# Mutating a minibinder against a ChrR-like cupin domain-containing protein

Target, a ChrR-like cupin domain-containing protein from Gammaproteobacteria: MRKLKSNVLIKLLLVMVCSSSLAAERDFTIVQLDEFEWDENSTEIQRQNIYSSPDQEGFYVYRVRFPEGGSTMPHSHSMERHVTVIEGTWYAGADASHDMNRATPITPGGFMIHPPGAVHFDGAIDGYVVVEIKGIGPVTTTEVEIER

Starting binder, 72 residues: VERLRERRRREAKRIAELLREMYREAKAAGDKEAMRRVRELYPELYSLVMRADLEYSDDFREVAKEMGLLFV

The predicted pose of the binder on its target:
């Protein structure tokens, strides 16, 4: 009886070691919120890709961090883009004014679709903002002159 | 024509340098209000520069980027 129990324990240890090794190989991509290592001291707008990029053919996902007071100048995209607010209040304007005080506030979990060719600008006013952007590339971006 | 265009480019570069200096001084002082006010001046000065046919000044775009304004 003691020899049989010892052999079972050794076999169980080997199975646990093998199971641990096999479990280490996964096909899923997981990125936790705290794995985005933004430079919080930067005054520049920052970008981190999750999957592919907007200049490549096919589906892409990336995040953008706007520092306090940071924003995009008026522009349009050749393709539809989906935006989800992750952190902070994101302000979205739907013209060429670059008037952040007339932009629509969108809070975390909020969502916006940028239609192809629609002129817009967006960013942060008080505090930083993080958004996630998705779509089908390749995307071309066209600058639009400010109109006030 | 070329001499006038070069003078205008030099003037646009000087304006961009002044904006950068004002922003960096505000940032070094930790003066968020001054940083915001310099950032608010940029669209007005950029529009003036564009009307003067100085749109090729990379200095203006680099200053904008440093202040958190992005030409996409």
């Amino acid at each position: 009886m003691r020899k049989l129990k010892s052999n079972v324990l050794i076999k169980l240890l080997l199975v646990m070691v093998c199971s641990s090794s096999l479990a280490a190989e996964r096909d899923f991509t997981i990125v936790q919120l705290d794995e985005f290592e933004w430079d919080e001291n930067s005054t520049e707008i920052q970008r981190q890709n999750i999957y592919s990029s907007p200049d490549q053919e096919g589906f892409y996902v990336y995040r953008v961090r706007f520092p306090e007071g940071g924003s995009t100048m008026p522009h349009s995209h050749s393709m539809e883009r989906h935006v989800t607010v992750i952190e902070g209040t994101w302000y979205a304007g739907a013209d060429a004014s670059h008037d952040m005080n007339r932009a629509t506030p969108i809070t975390p979990g909020g969502f916006m679709i940028h239609p192809p060719g629609a002129v817009h600008f967006d960013g942060a006013i008080d505090g930083y903002v993080v958004v996630e952007i998705k779509g089908i590339g390749p995307v071309t971006t066209t600058e639009v002159e400010i109109e006030r | 024509v070329e001499r006038l265009r070069e003078r205008r480019r030099r003037e646009a570069k000087r304006i961009a340098e002044l904006l950068r200096e004002m922003y960096r001084e505000a940032k070094a002082a930790g003066d968020k209000e001054a940083m915001r006010r310099v950032r608010e001046l940029y669209p007005e000065l950029y529009s003036l520069v564009m009307r003067a046919d100085l749109e090729y000044s990379d200095d203006f775009r680099e200053v904008a980027k440093e202040m958190g304004l992005l030409f996409v």

The target site consists mostly of loops and is rich in glutamate, including Glu44, Glu68 and Glu143. The binder meets it with three helices and a C-terminal tail, whose backbone hydrogen-bonds to that of target Thr43, Ser71 and Met73. All structures and binding changes here are computed, not measured. Each trial mutates the baseline, the best design so far.

Trial 1. R37L+V72I changes Arg37 in helix 2, which has no lasting target contact, and the tail's Val72, which rests against target His75 and Thr141. The binder is predicted to hold the target far less firmly, so the baseline stands. No reliable bound structure emerges, leaving it unclear which mutation is responsible.

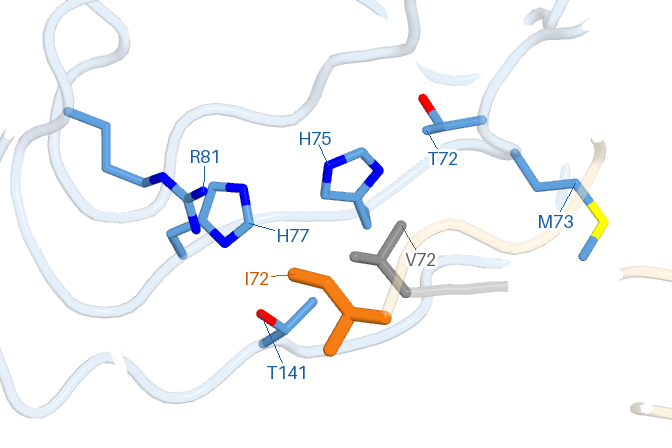
V72I near target His75 and Thr141, with the old side chain gray, the new one orange and target residues blue. Here and below, any dashes link polar atoms that lie close in one sampled model; the description keeps to bonds found in a majority of the models.

Trial 2. K27R replaces a helix 1 lysine that lies against target Thr43. Predicted binding improves, and this becomes the baseline. Arg27 keeps that contact and adds a hydrogen bond to the backbone of target Asn41. Since the charge is unchanged, the gain probably comes from arginine's reach and extra donors, despite a lost salt bridge between binder Glu44 and target Arg148.

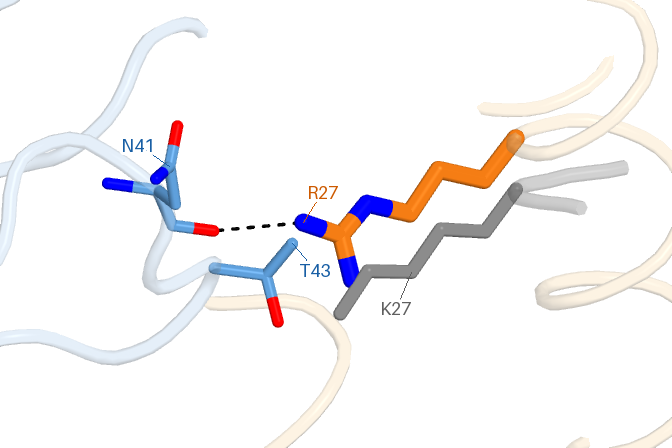
K27R beside target Asn41 and Thr43.

Trial 3. Y23F+K65R+M67I+L70S alters Tyr23 in helix 1 and Lys65 in helix 3, which touch target Thr43 and Glu44 respectively, Met67, which grazes target Thr43, and the tail's Leu70, which leans on target Ile45. The variant is modelled as affinity-enhancing, and all four mutations carry forward. Arg65 forms a salt bridge with target Glu44, while Ser70 keeps the backbone pairing and touches target Thr72. Phe23 and Ile67 behave like their predecessors. The charge pair plausibly helps, but its effect is not isolated.

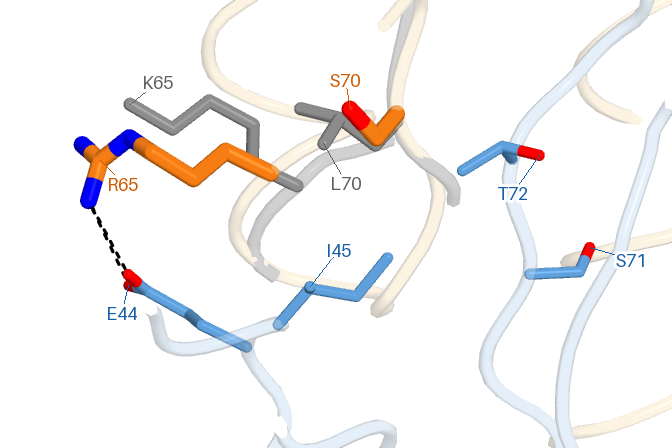
L70S and K65R with target Glu44, Ile45, Ser71 and Thr72.

Trial 4. R65G+L69Y changes the arginine paired with target Glu44 and a tail leucine resting on target Met73. Computed affinity is reduced, and the baseline stays. Tyr69 reaches target Ser71, Met73 and His98, but Gly65 cannot make the salt bridge. That loss, or glycine's tendency to loosen helices, may outweigh the tyrosine's broader contact.

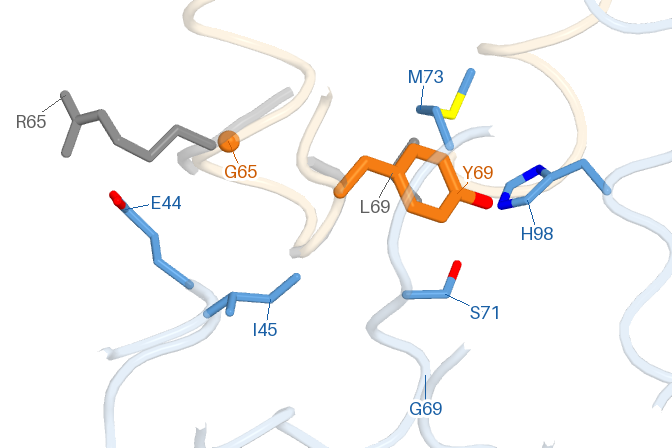
L69Y and R65G with target Glu44, Ser71, Met73 and His98.

Trial 5. Y42K+R65M replaces Tyr42 in helix 2, which touches target Met73, and Arg65, the partner of target Glu44. The prediction reads as a large loss in affinity, so neither is kept. There is no dependable complex to inspect, though methionine cannot form a salt bridge and lysine may suit a nonpolar neighbor poorly.

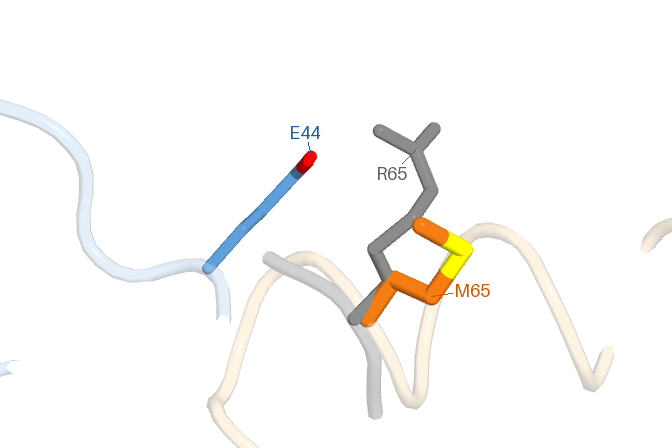
R65M beside target Glu44.

Trial 6. P43N+Y46L+R65H+G68N changes Pro43, against target Ile146; Tyr46, brushing target Glu143; Arg65, paired with target Glu44; and Gly68, backbone-bonded to target Thr43 and Ser71. The computed verdict is a severely impaired binder, which is dropped. It finds no convincing placement. Glycine permits backbone angles that the start of the tail may need, but the other mutations could also be responsible.

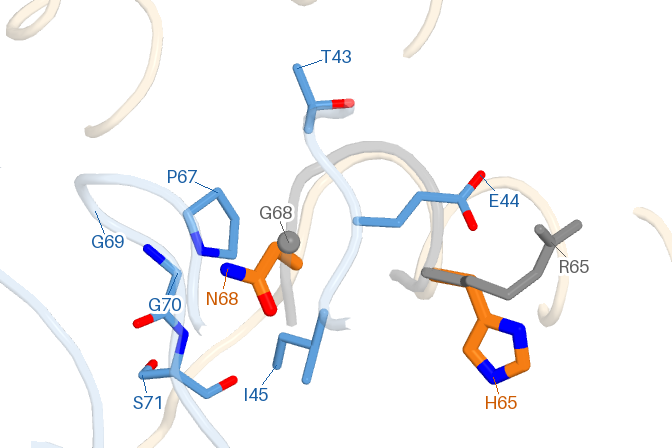
G68N and R65H laid onto the baseline's pose, near target Thr43, Glu44 and Ser71.

Trial 7. M50R replaces a helix 2 methionine with no persistent target contact. The binder is expected to hold the target about as firmly, and the baseline is unchanged. Arg50 does form a salt bridge with target Glu143. Binder Arg61 already pairs with that glutamate, which may leave little to gain.

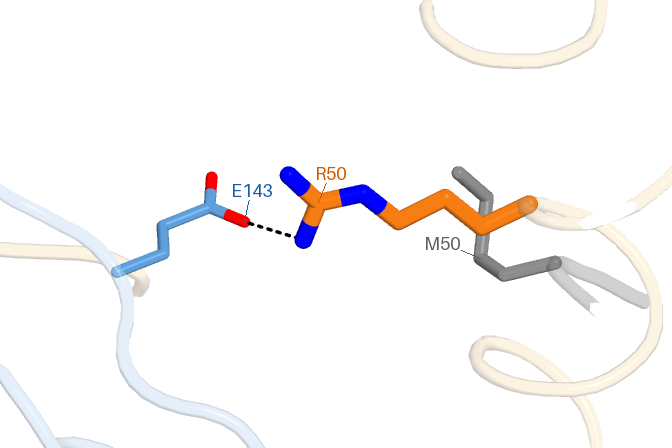
M50R beside target Glu143.

Trial 8. P43F swaps the helix 2 proline touching target Ile146 for an aromatic residue. Predicted binding is essentially unchanged, so proline stays. Phe43 meets target Met73 and His98, while binder Tyr42 loses its contact with that methionine and the tail's end rearranges. The ring seems to trade one set of contacts for another of similar value.

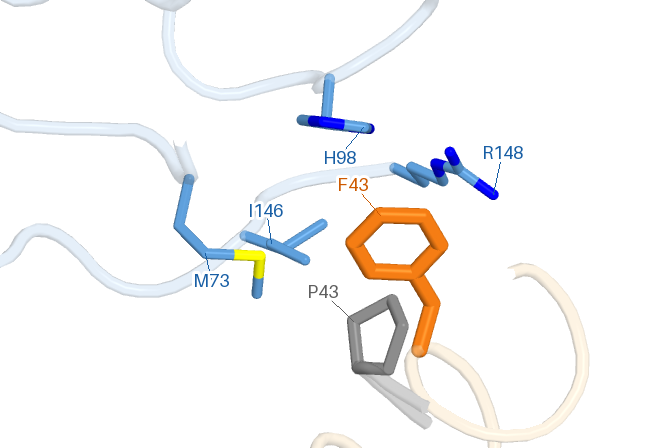
P43F among target Met73, His98, Ile146 and Arg148.

Trial 9. F23N+R51H+S70Y+V72S alters Phe23, against target Thr43; Arg51, grazing target Glu145; Ser70, backbone-paired with target Ser71 and Met73; and Val72, whose backbone bonds to target His75. The variant is modelled as strongly affinity-lowering and is discarded. With no trustworthy structure, crowding of the tail by bulky Tyr70 is only one possible cause.

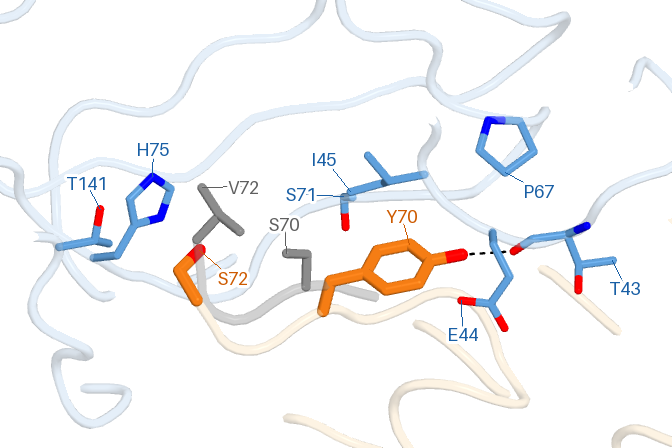
S70Y and V72S with target Ile45, Ser71, His75 and Thr141.

Trial 10. P43H+E66N+I67H+F71H replaces Pro43, against target Ile146; Glu66 and Ile67, both at target Thr43; and Phe71, which lies across target Met73 and Glu143. Computed affinity is sharply reduced, and the baseline holds. No clear binding mode remains. Putting polar histidines at three nonpolar positions may weaken packing.

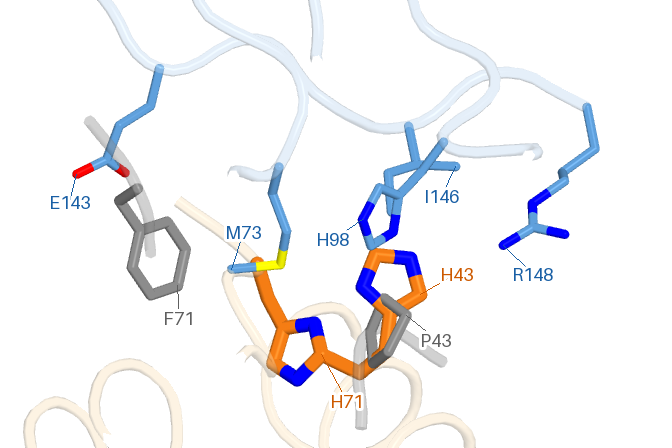
F71H and P43H laid onto the baseline's pose, near target Met73, Glu143 and Ile146.

Trial 11. R65H+G68R changes the arginine bridging to target Glu44 and the glycine bonded to target Thr43 and Ser71. The prediction points to a large loss in affinity, and both are set aside. The complex cannot be modelled reliably. Histidine is shorter than arginine and mostly uncharged, and a side chain at position 68 may distort the tail's backbone pairing.

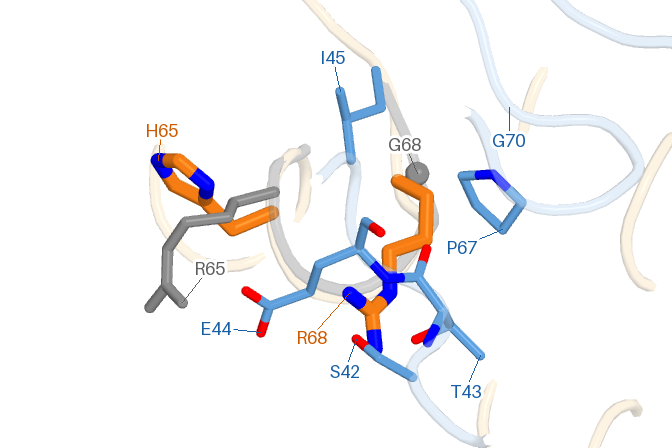
G68R and R65H laid onto the baseline's pose, near target Thr43, Glu44 and Pro67.

Trial 12. M50R+V72S changes Met50, which lacks a steady partner, and Val72, backbone-bonded to target His75. The computed verdict is an improved binder, now the baseline. Ser72 settles against target Thr141, while Arg50 only skims target Glu143 and Glu145. Because M50R alone makes little difference, the gain likely involves Ser72, perhaps together with Arg50. A small polar residue may suit this polar spot.

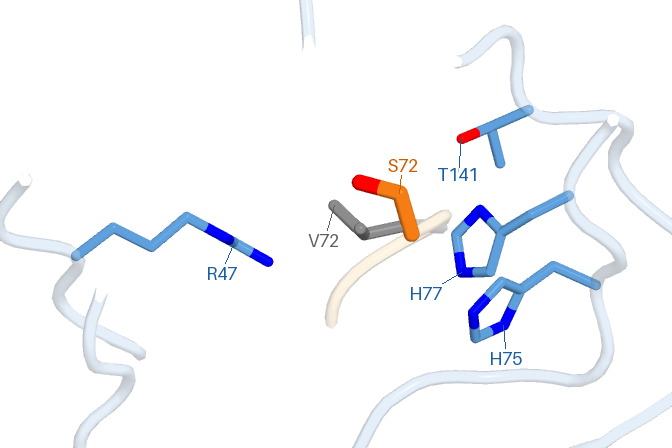
V72S with target Arg47, His75, His77 and Thr141.

Trial 13. R61K+G68P+L69K+S72D alters Arg61, salt-bridged to target Glu143; Gly68, bonded to target Thr43 and Ser71; and Leu69 and Ser72, against target Met73 and Thr141 respectively. The binder is predicted to hold the target far less firmly, so nothing carries forward. No credible complex results. Proline lacks a backbone NH and could break the tail's pairing, while aspartate may be unwelcome at an acidic site.

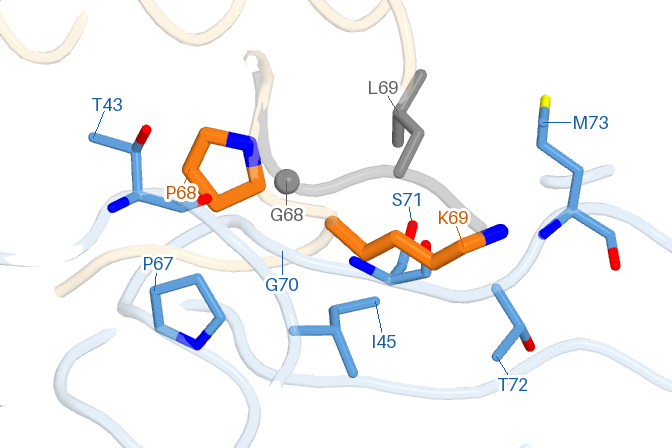
G68P and L69K laid onto the baseline's pose, near target Thr43, Ser71 and Met73.

Trial 14. R8L+A52L changes residues in helices 1 and 2, neither in regular contact with the target. Predicted binding improves, and both join the baseline. Neither leucine engages the target, but Arg50 now bonds to the backbone of target Glu143 and touches target Glu145, while Pro43 shifts from target Ile146 to Met73. Direct contacts do not explain the gain; the leucines may steady the helices.

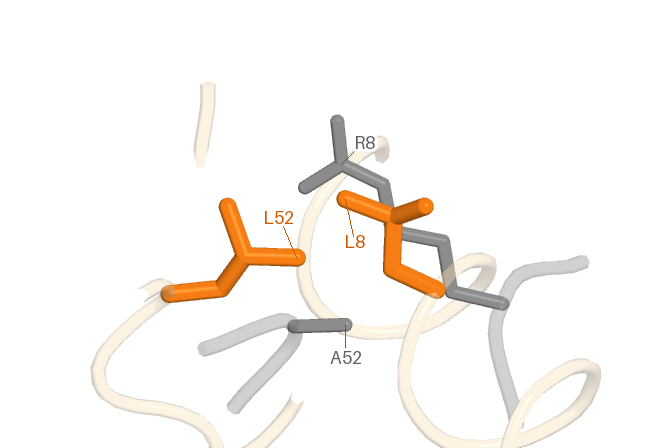
R8L and A52L, with no target residue close enough to draw.

Trial 15. R51G removes a helix 2 side chain lying against target Glu145. The variant is modelled as affinity-preserving, and the baseline keeps Arg51. Neither Gly51 nor Arg50 now rests on that glutamate, suggesting that this packing contributes little.

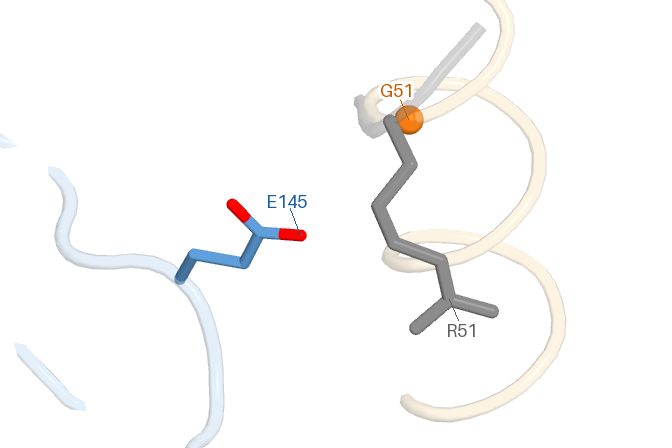
R51G beside target Glu145.

Trial 16. R39A+R65H replaces Arg39 in helix 2, which bonds to the backbone of target Glu68 and touches target Gly69, and Arg65, which lies along target Glu44. Computed affinity is reduced, so both arginines stay. Ala39 loses its contacts, and His65 only grazes target Thr43 and Glu44. Shorter side chains probably fail to reach these loops, though their effects cannot be separated.

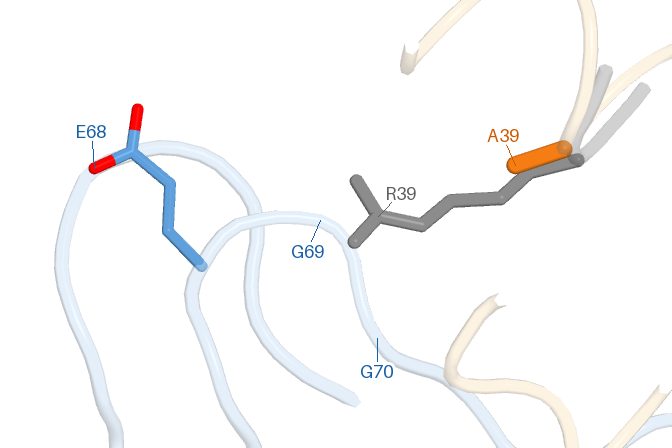
R39A with target Glu68, Gly69 and Gly70.

The best design comes from trial 14 and carries R8L+Y23F+K27R+M50R+A52L+K65R+M67I+L70S+V72S. It is predicted to bind far better than the start, with a confidently modelled interface.

Final sequence: VERLRERLRREAKRIAELLREMFREARAAGDKEAMRRVRELYPELYSLVRRLDLEYSDDFREVAREIGLSFS

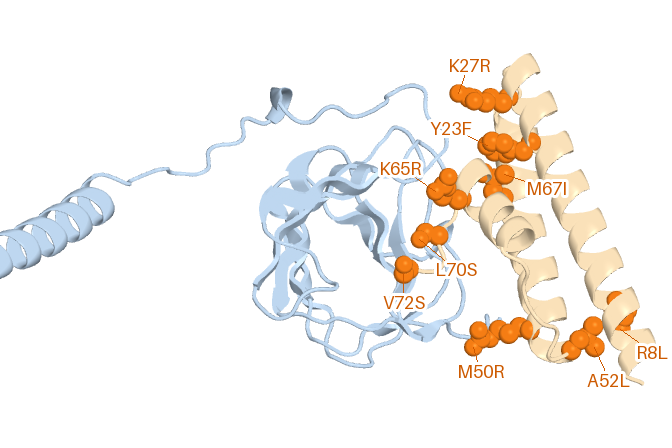
The final complex, with the target pale blue, the binder pale orange and side chains that differ from the start as orange spheres.

The predictions favor a binder whose tail pairs with the target backbone through Gly68 and Ser70, lays nonpolar Leu69 and Phe71 against target Met73, and ends in a small polar Ser72. Around the tail, they favor long hydrogen-bond donors: Arg27 and Arg39 for the backbones of target Asn41 and Glu68, and Arg61 and Arg65 for target Glu143 and Glu44. Extra contacts alone, as with M50R, need not improve predicted binding. Replacing Gly68 or shortening Arg65 looks best avoided: every such variant fares worse in the models, although each also carries other mutations.